Shaping a minibinder against a bacterial response regulator

The starting design is a 64-residue minibinder with two helices joined by a loop, and it has no reliably predicted way of sitting on its target. That target is a DNA-binding response regulator from Pseudomonadota, of which the sequence here may be one domain.

Target sequence: MPIDAPCHLIQSSSGEAGEIVAKAKILVVEDDENILNLLSAYLESAGHEVVAHQDGYVGYKAALTDTFDICILDVMLPNKSGIEIAEAMRAQSTEIPILFLTALGAEANVLKGVDAGADDYVIKPFSPRELNVRIQAILRRSQMAMANRNDVLEVGSLRLDVEQPNCDVSGHSIQLTPYEHKILRRLVEQPRRILSRGQLITLLYGNDVAVGPKAIDVHVHNIRAKLGDEIGEMIETVRGFGYRFTPASDAGRRAS

Starting binder sequence: MLRELREEALRTLERLQAAIRRAEEAERRGKGGFTSEDIEELIELAFELYFPVKRIKEEEEREQ

The two are predicted to dock like this:
Amino acid sequence: MPIDAPCHLIQSSSGEAGEIVAKAKILVVEDDENILNLLSAYLESAGHEVVAHQDGYVGYKAALTDTFDICILDVMLPNKSGIEIAEAMRAQSTEIPILFLTALGAEANVLKGVDAGADDYVIKPFSPRELNVRIQAILRRSQMAMANRNDVLEVGSLRLDVEQPNCDVSGHSIQLTPYEHKILRRLVEQPRRILSRGQLITLLYGNDVAVGPKAIDVHVHNIRAKLGDEIGEMIETVRGFGYRFTPASDAGRRAS
Amino acid sequence: MLRELREEALRTLERLQAAIRRAEEAERRGKGGFTSEDIEELIELAFELYFPVKRIKEEEEREQ
């Protein structure tokens, strides 16, 4: 075992070329505490940032409310299976790569995972070295696919992907739910126009609606919280009428 | 099945012990302690040990 590759060369905080090891933020959801701890330790020693959860519902919430470069999901989880998490992510148009951990002889779950849009599978027992190689391959494919897209909306520090429910604010990645993405995109595409709650309900749920306007207020609140003060304040509540996106050049008391 | 699992666990334990001895020998020669690659190898071997042990426990509980 060579000893001339010290851990500090894996650090991602340096901006120096040639010494930077790509750091990924990885969600791991696995109910076996020992597998979770060992896998997390291995991935962290390989230079990754790991967010680890044992519970499927907690993992589900993390996958939908935080940003990750890849999700590693055990299929069999308490309270929400890995398949259910993947299905929910894809239903919200989340394109984060998914790698399933599955048990030997669980062929039906492999087929369900393919239907849910998983990127790869690893069968237990597995080598953490082999798993990391698969992670790197998936990340390379995902980064290349994202780099080839040309449809991005830019307003101030906000960089909003037109097709994927993710954006950047001042270089920090932010994951949106599909509904949040649809609202924000429509607002940003039609700046200074008031969009009524009814129009936004139709956008999200179609014309056959049993959803009250309060649902829109919840989505807008979450958008504002995720985007921070600068961008969040560009989303104006127009009392009695709806919401309006006002770019920074028009924002503020003095510009009006 | 249990016999094969126990033999696999013992082989993996021997490899883990050997890895630790190599790191101790390097430290004695003044090369420092465990490197990050040493740590990755130890974690990998711990994984390889954990799976057969977990299976042994599951098989013994099923056969009560």

All structures and effects on binding come from computer prediction, and none is measured. Every replacement is in the binder. Each mutant is made from, and compared with, the template: the best design up to that point, initially the starting one.

How does changing Asp38 to Ile, Glu40 to Ile and Phe47 to Leu affect affinity? Predicted affinity increases, and this mutant becomes the template. The binder now docks through its second helix. Its Leu47 nestles among the target's Ile35, Leu38, Phe126 and Pro128, and its Ile40 lies against the target's Tyr42 and Ser45, while Ile38 finds no lasting partner. This largely nonpolar surface plausibly welcomes aliphatic side chains, though no one replacement can take the credit.

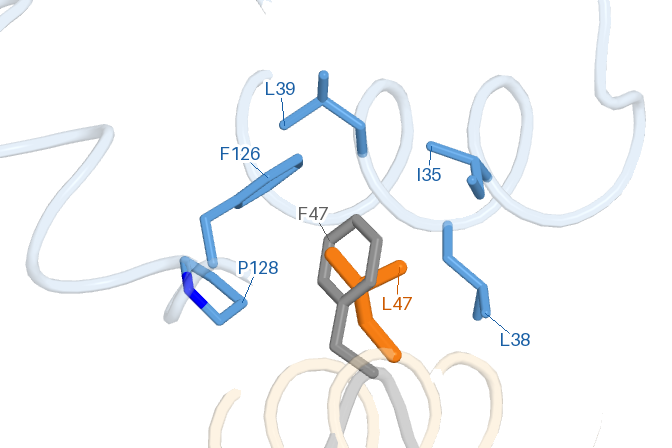
Phe47 to Leu, with the old side chain in gray, the new one in orange, and the target's Ile35, Leu38, Leu39, Phe126 and Pro128 in blue. These views use one predicted model apiece and draw its polar contacts as dashes; some don't hold up in repeat predictions, and the text doesn't count them.

Briefly, what do Ile43 to Phe and Glu44 to Trp do to binding? They greatly impair it in the prediction, and the template stays. In the template, Ile43 touches the target's Ala41 and Tyr42. The binder's Glu44 lies against the target's Tyr42 and Pro128, hydrogen-bonds to that tyrosine and forms a salt bridge with Arg129. The mutant cannot be placed reliably, perhaps because two bulky rings crowd the interface or because the charge pair is gone.

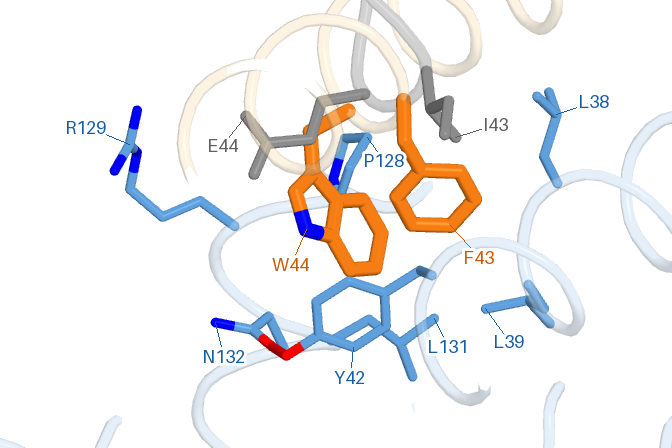
Ile43 to Phe and Glu44 to Trp, with target residues including Tyr42, Pro128 and Arg129.

Could you say whether Glu44 to Lys, Ala46 to Gly, Tyr50 to Phe and Phe51 to Tyr together favor binding? No, they are predicted to be very unfavorable, and the template is kept. The docking becomes uncertain, with several possible causes. Lysine brings a positive charge toward the target's Arg129. Glycine loosens helices and removes the methyl group that meets the target's Leu38. Phe50 lacks the hydroxyl for the template's hydrogen bonds to the target's Asp32 and Asn34, while Tyr51 adds one near the target's Ile35, Lys124, Pro125 and Phe126.

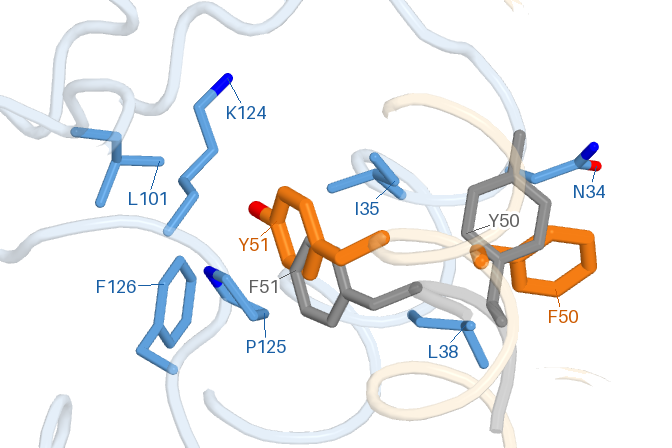
Tyr50 to Phe and Phe51 to Tyr, with target residues including Asn34, Ile35, Pro125 and Phe126.

Is Leu47 to Ala likely to make the binder stickier? No, it is predicted to be less sticky, so the leucine remains. This lone change leaves the binder without a dependable placement. A methyl group is presumably too small to fill the space that leucine occupies among the target's Ile35, Leu38, Phe126 and Pro128.

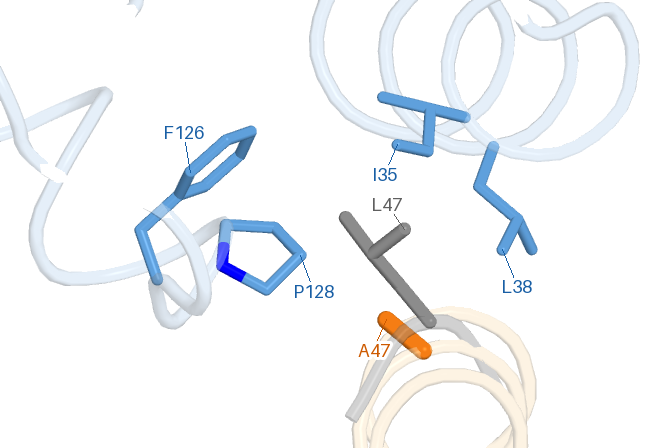
Leu47 to Ala, with the target's Ile35, Leu38, Phe126 and Pro128.

Does Ile40 to Met hurt or help? It helps predicted binding, giving a new template. Methionine keeps the contacts with the target's Tyr42 and Ser45 and also reaches the target's Ala46. A side chain that does not branch next to the backbone may suit both this patch and the helix better. Other contacts shift too: the binder's Ile43 gains the target's Leu38, its Glu44 moves a hydrogen bond from the target's Tyr42 to Ser127, and its Lys54 leaves the target's Asp32.

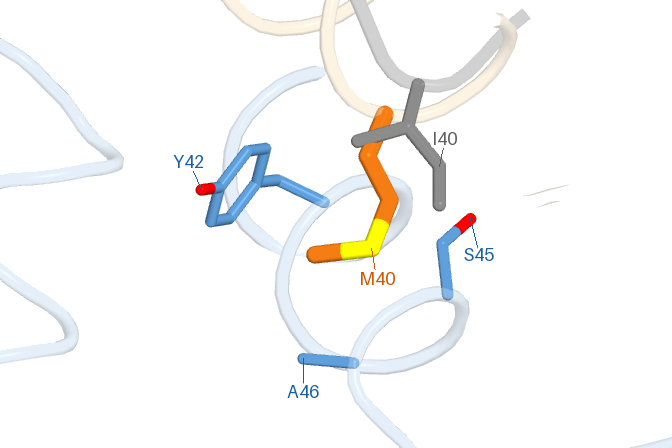
Ile40 to Met, with the target's Tyr42, Ser45 and Ala46.

What is the effect on affinity of Glu44 to Asp, Leu47 to Met, Pro52 to Ala and Glu63 to Gln? Computed affinity rises, and all four are carried forward. Met47 keeps leucine's partners and adds the target's Leu39, suggesting a fuller fit in the pocket. The shorter Asp44 gives up glutamate's contacts, including the salt bridge, for a hydrogen bond to the backbone of the target's Arg129. The binder's Phe51 slips away from the target's Lys124. Positions 52 and 63 stay clear of the target, although removing a proline may steady the helix. The contributions cannot be separated.

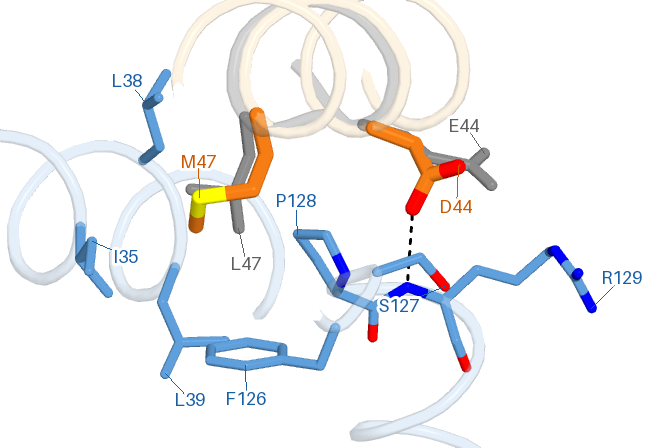
Glu44 to Asp and Leu47 to Met, with target residues including Leu39, Phe126, Ser127 and Arg129.

In short, what does Phe51 to Ile do to binding? It impairs modelled binding and is dropped. The phenylalanine ring spans the target's Ile35, Pro125 and Phe126, whereas isoleucine meets only Pro125. The binder's Met47 also loses touch with the target's Phe126. The smaller side chain seems unable to cover this stretch of helix and loop.

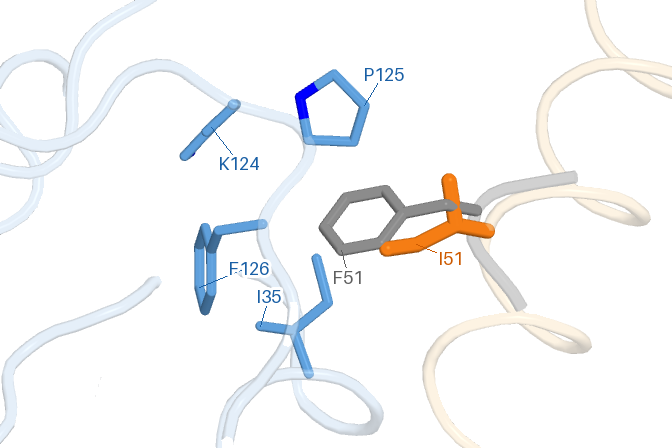
Phe51 to Ile, with the target's Ile35, Lys124, Pro125 and Phe126.

May I ask whether Ile39 to Val, Ile43 to Arg and Phe51 to Tyr make a favorable set? No, the prediction is strongly unfavorable, and the template stands. Val39 only grazes the target's Ser45, as isoleucine does, and Tyr51 keeps phenylalanine's partners. Arg43 loses the target's Leu38 but stays against Ala41 and Tyr42, hydrogen-bonding to Ser45 and the Ala41 backbone. The binder's Asp44 also gains the target's Tyr42. These contacts do not explain so large a fall, though burying a charge or a hydroxyl may be costly.

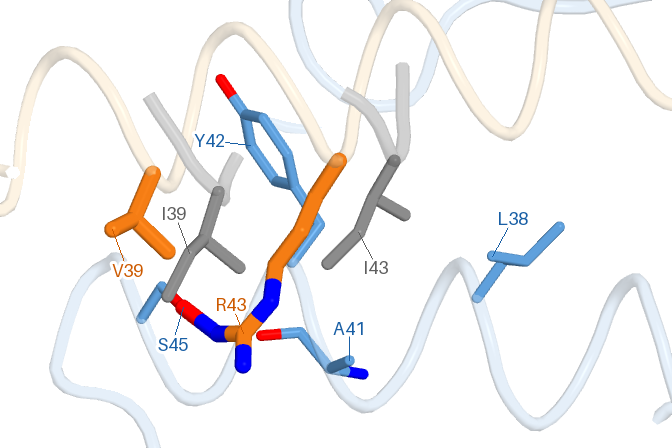
Ile39 to Val and Ile43 to Arg, with the target's Leu38, Ala41, Tyr42 and Ser45.

Are Ala46 to Arg and Tyr50 to Arg likely to make the binder stickier? No, it is expected to be far less sticky, and neither is kept. In the template, Ala46 just brushes the target's Leu38, and Tyr50 rests against the target's Asp32, Asn34 and Ile35, with a hydrogen bond to Asp32. Arginine might in principle pair with that aspartate, yet no convincing complex emerges. There may be too little room at position 46, or the ring at 50 may be missed.

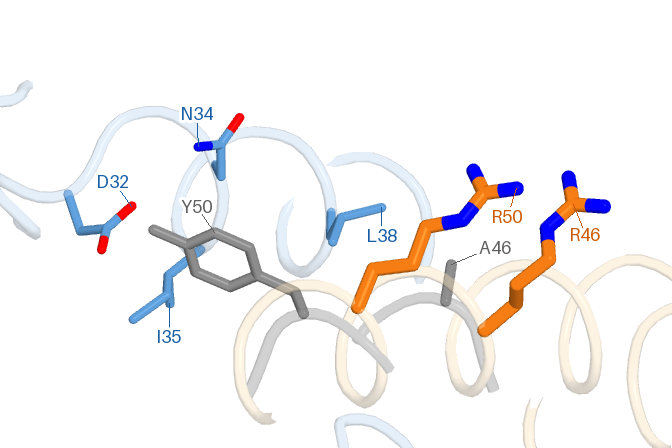
Ala46 to Arg and Tyr50 to Arg, with the mutant laid onto the template's pose beside the target's Asp32, Asn34, Ile35 and Leu38.

Do Gln17 to Met and Ile43 to Leu hurt or help? They help, by prediction, and this mutant takes over as the template. Met17, in the first helix, is away from the interface. Leu43 holds the target's Ala41 and Tyr42 but lets go of Leu38, while the binder's Phe51 regains the target's Lys124. The contacts offer no clear reason for the gain. Leucine's greater liking for helices could matter, but either replacement may be responsible.

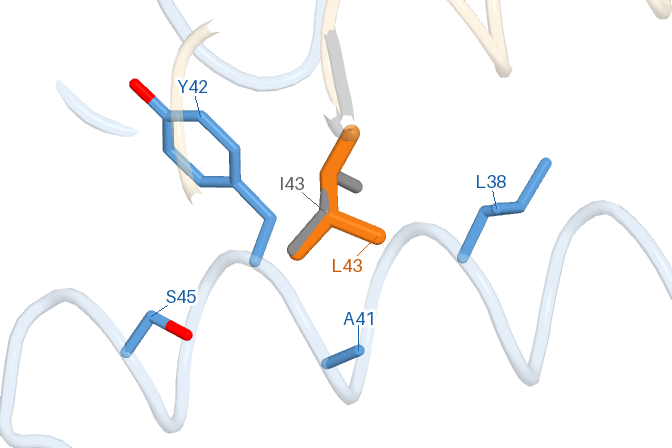
Ile43 to Leu, with the target's Leu38, Ala41, Tyr42 and Ser45.

How does Phe51 to Leu affect affinity? Predicted affinity decreases, so the phenylalanine stays. Leucine still meets the target's Ile35 and Pro125 but misses Lys124 and Phe126. Isoleucine also loses Phe126, which suggests that this position needs the breadth of a ring as well as nonpolar character.

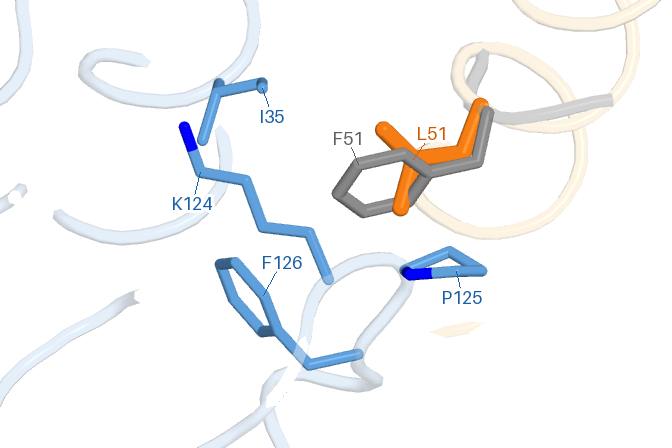
Phe51 to Leu, with the target's Ile35, Lys124, Pro125 and Phe126.

Briefly, what do Leu42 to Ile and Arg55 to Ala do to binding? They have essentially no predicted effect, and the template is unchanged. Both lie in the binder's docking helix, but neither position engages the target before or after, which may be why they are tolerated.

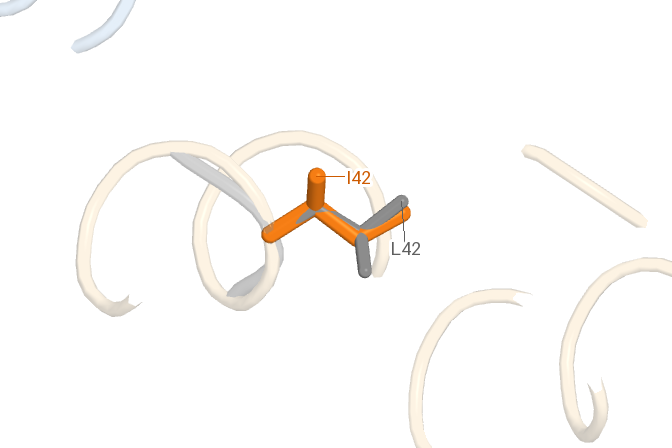
Leu42 to Ile, with no target residue near enough to be drawn.

Could you say whether Met40 to Leu is a favorable change? It is computed to be neutral, and methionine is retained. Leucine reaches the same Tyr42, Ser45 and Ala46 of the target. Unlike isoleucine, both side chains are unbranched next to the backbone, so shape probably matters more here than methionine's sulfur.

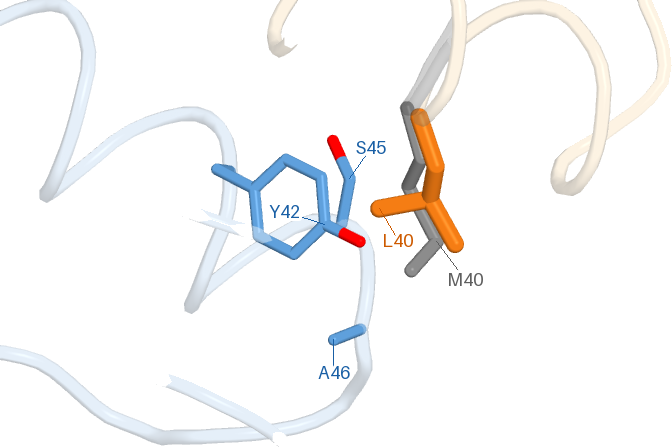
Met40 to Leu, with the target's Tyr42, Ser45 and Ala46.

Is Arg29 to Ala likely to make the binder stickier? No, predicted stickiness is about the same, and the replacement is not adopted. This first-helix position has no regular partner on the target either way. A salt bridge appears between the binder's Asp44 and the target's Arg129, without any evident benefit.

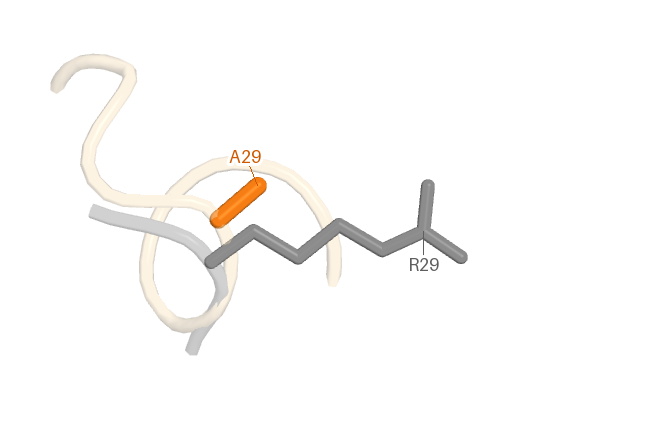
Arg29 to Ala, with the old binder laid onto the new pose and no target residue close enough to show.

Do Glu14 to Arg, Ala26 to Ser and Phe34 to Pro hurt or help? Neither, according to the prediction, so the template carries on. The first two are in the binder's first helix and the third is in its loop. None engages the target in either design, which probably explains why even a charge reversal passes unnoticed.

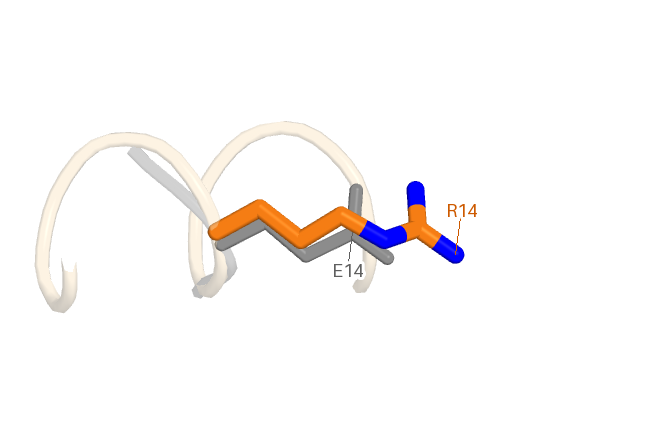
Glu14 to Arg, with no target residue within drawing range.

What is the effect on affinity of Leu43 to Glu, Met47 to Phe and Phe51 to Met? Modelled affinity falls sharply, and the template is retained. The binder no longer settles into a trustworthy position. Glutamate puts a charge where leucine meets the target's Ala41 and Tyr42. Phe47, also present in the starting design, may be too rigid for methionine's pocket, and Met51 lacks the ring that meets the target's Phe126. Any of these could contribute.

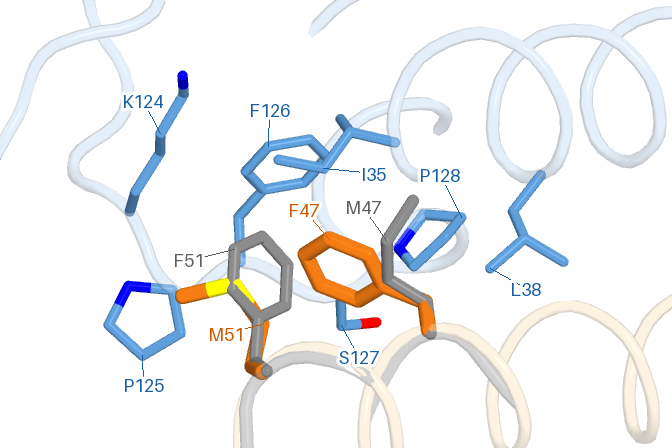
Met47 to Phe and Phe51 to Met, with the mutant laid onto the template's pose beside target residues including Ile35, Leu38, Pro125 and Phe126.

In short, what do Ser36 to His, Ala46 to Tyr and Met47 to Gln do to binding? They severely impair predicted binding and are discarded. No clear docking survives. In the template, Ser36 only skims the target's Ser45, and the small Ala46 sits against the target's Leu38, where tyrosine may not fit. Glutamine is close to methionine in size but brings a polar amide into a nonpolar pocket. Which matters most is unresolved.

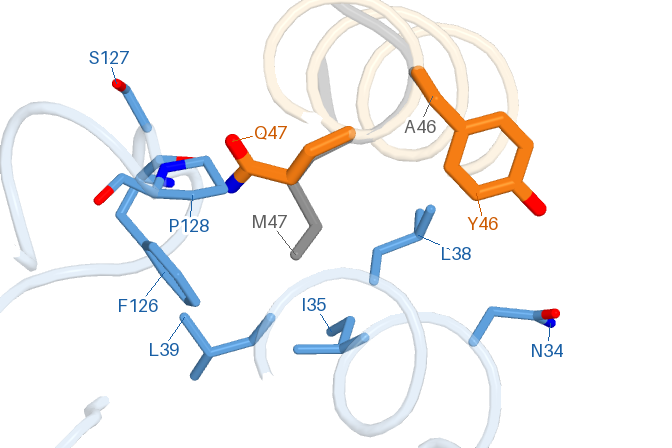
Ala46 to Tyr and Met47 to Gln, with the mutant laid onto the template's pose beside target residues including Ile35, Leu38, Leu39 and Phe126.

The best design overall is the template formed by Gln17 to Met and Ile43 to Leu, which also carries Ile38, Met40, Asp44, Met47, Ala52 and Gln63. Its predicted binding is far better than the starting design's, and its interface is modelled with confidence.

Final binder sequence: MLRELREEALRTLERLMAAIRRAEEAERRGKGGFTSEIIMELLDLAMELYFAVKRIKEEEERQQ

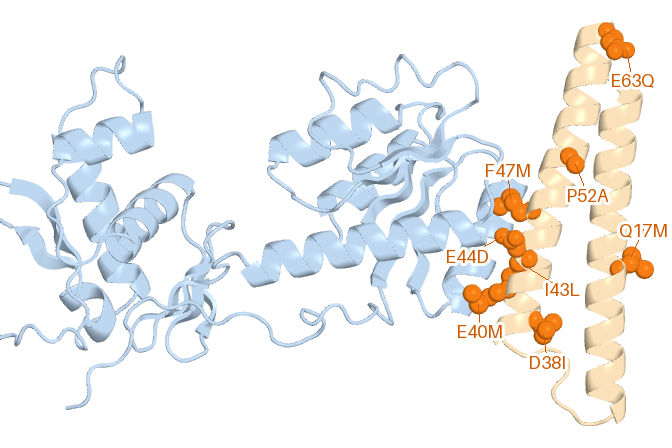
The whole final complex, with the target in pale blue, the binder in pale orange, and side chains that differ from the start as orange spheres.

For this target, the predictions favor one helix presenting a mostly nonpolar face. At its center, binder position 47 does well with methionine or leucine, among the target's Ile35, Leu38, Phe126 and Pro128, with methionine also reaching Leu39. Binder position 51 prefers phenylalanine against the target's Ile35 and the loop from Lys124 to Phe126. Position 40 prefers methionine or leucine beside the target's Tyr42, Ser45 and Ala46.

The evidence elsewhere comes from grouped replacements and is less certain. It favors leucine at binder position 43 against the target's Ala41 and Tyr42, and a small alanine at 46 against the target's Leu38. Polar contacts flank this core: the binder's Asp44 hydrogen-bonds to the target's Ser127 and Arg129 backbone, and its Tyr50 to the target's Asp32.

The predictions argue against shrinking position 47 to alanine or trading the ring at 51 for leucine or isoleucine. More tentatively, they warn against charge or a ring at 43, lysine or tryptophan at 44, glycine or bulk at 46, an aromatic or polar side chain at 47, and giving up the tyrosine at 50.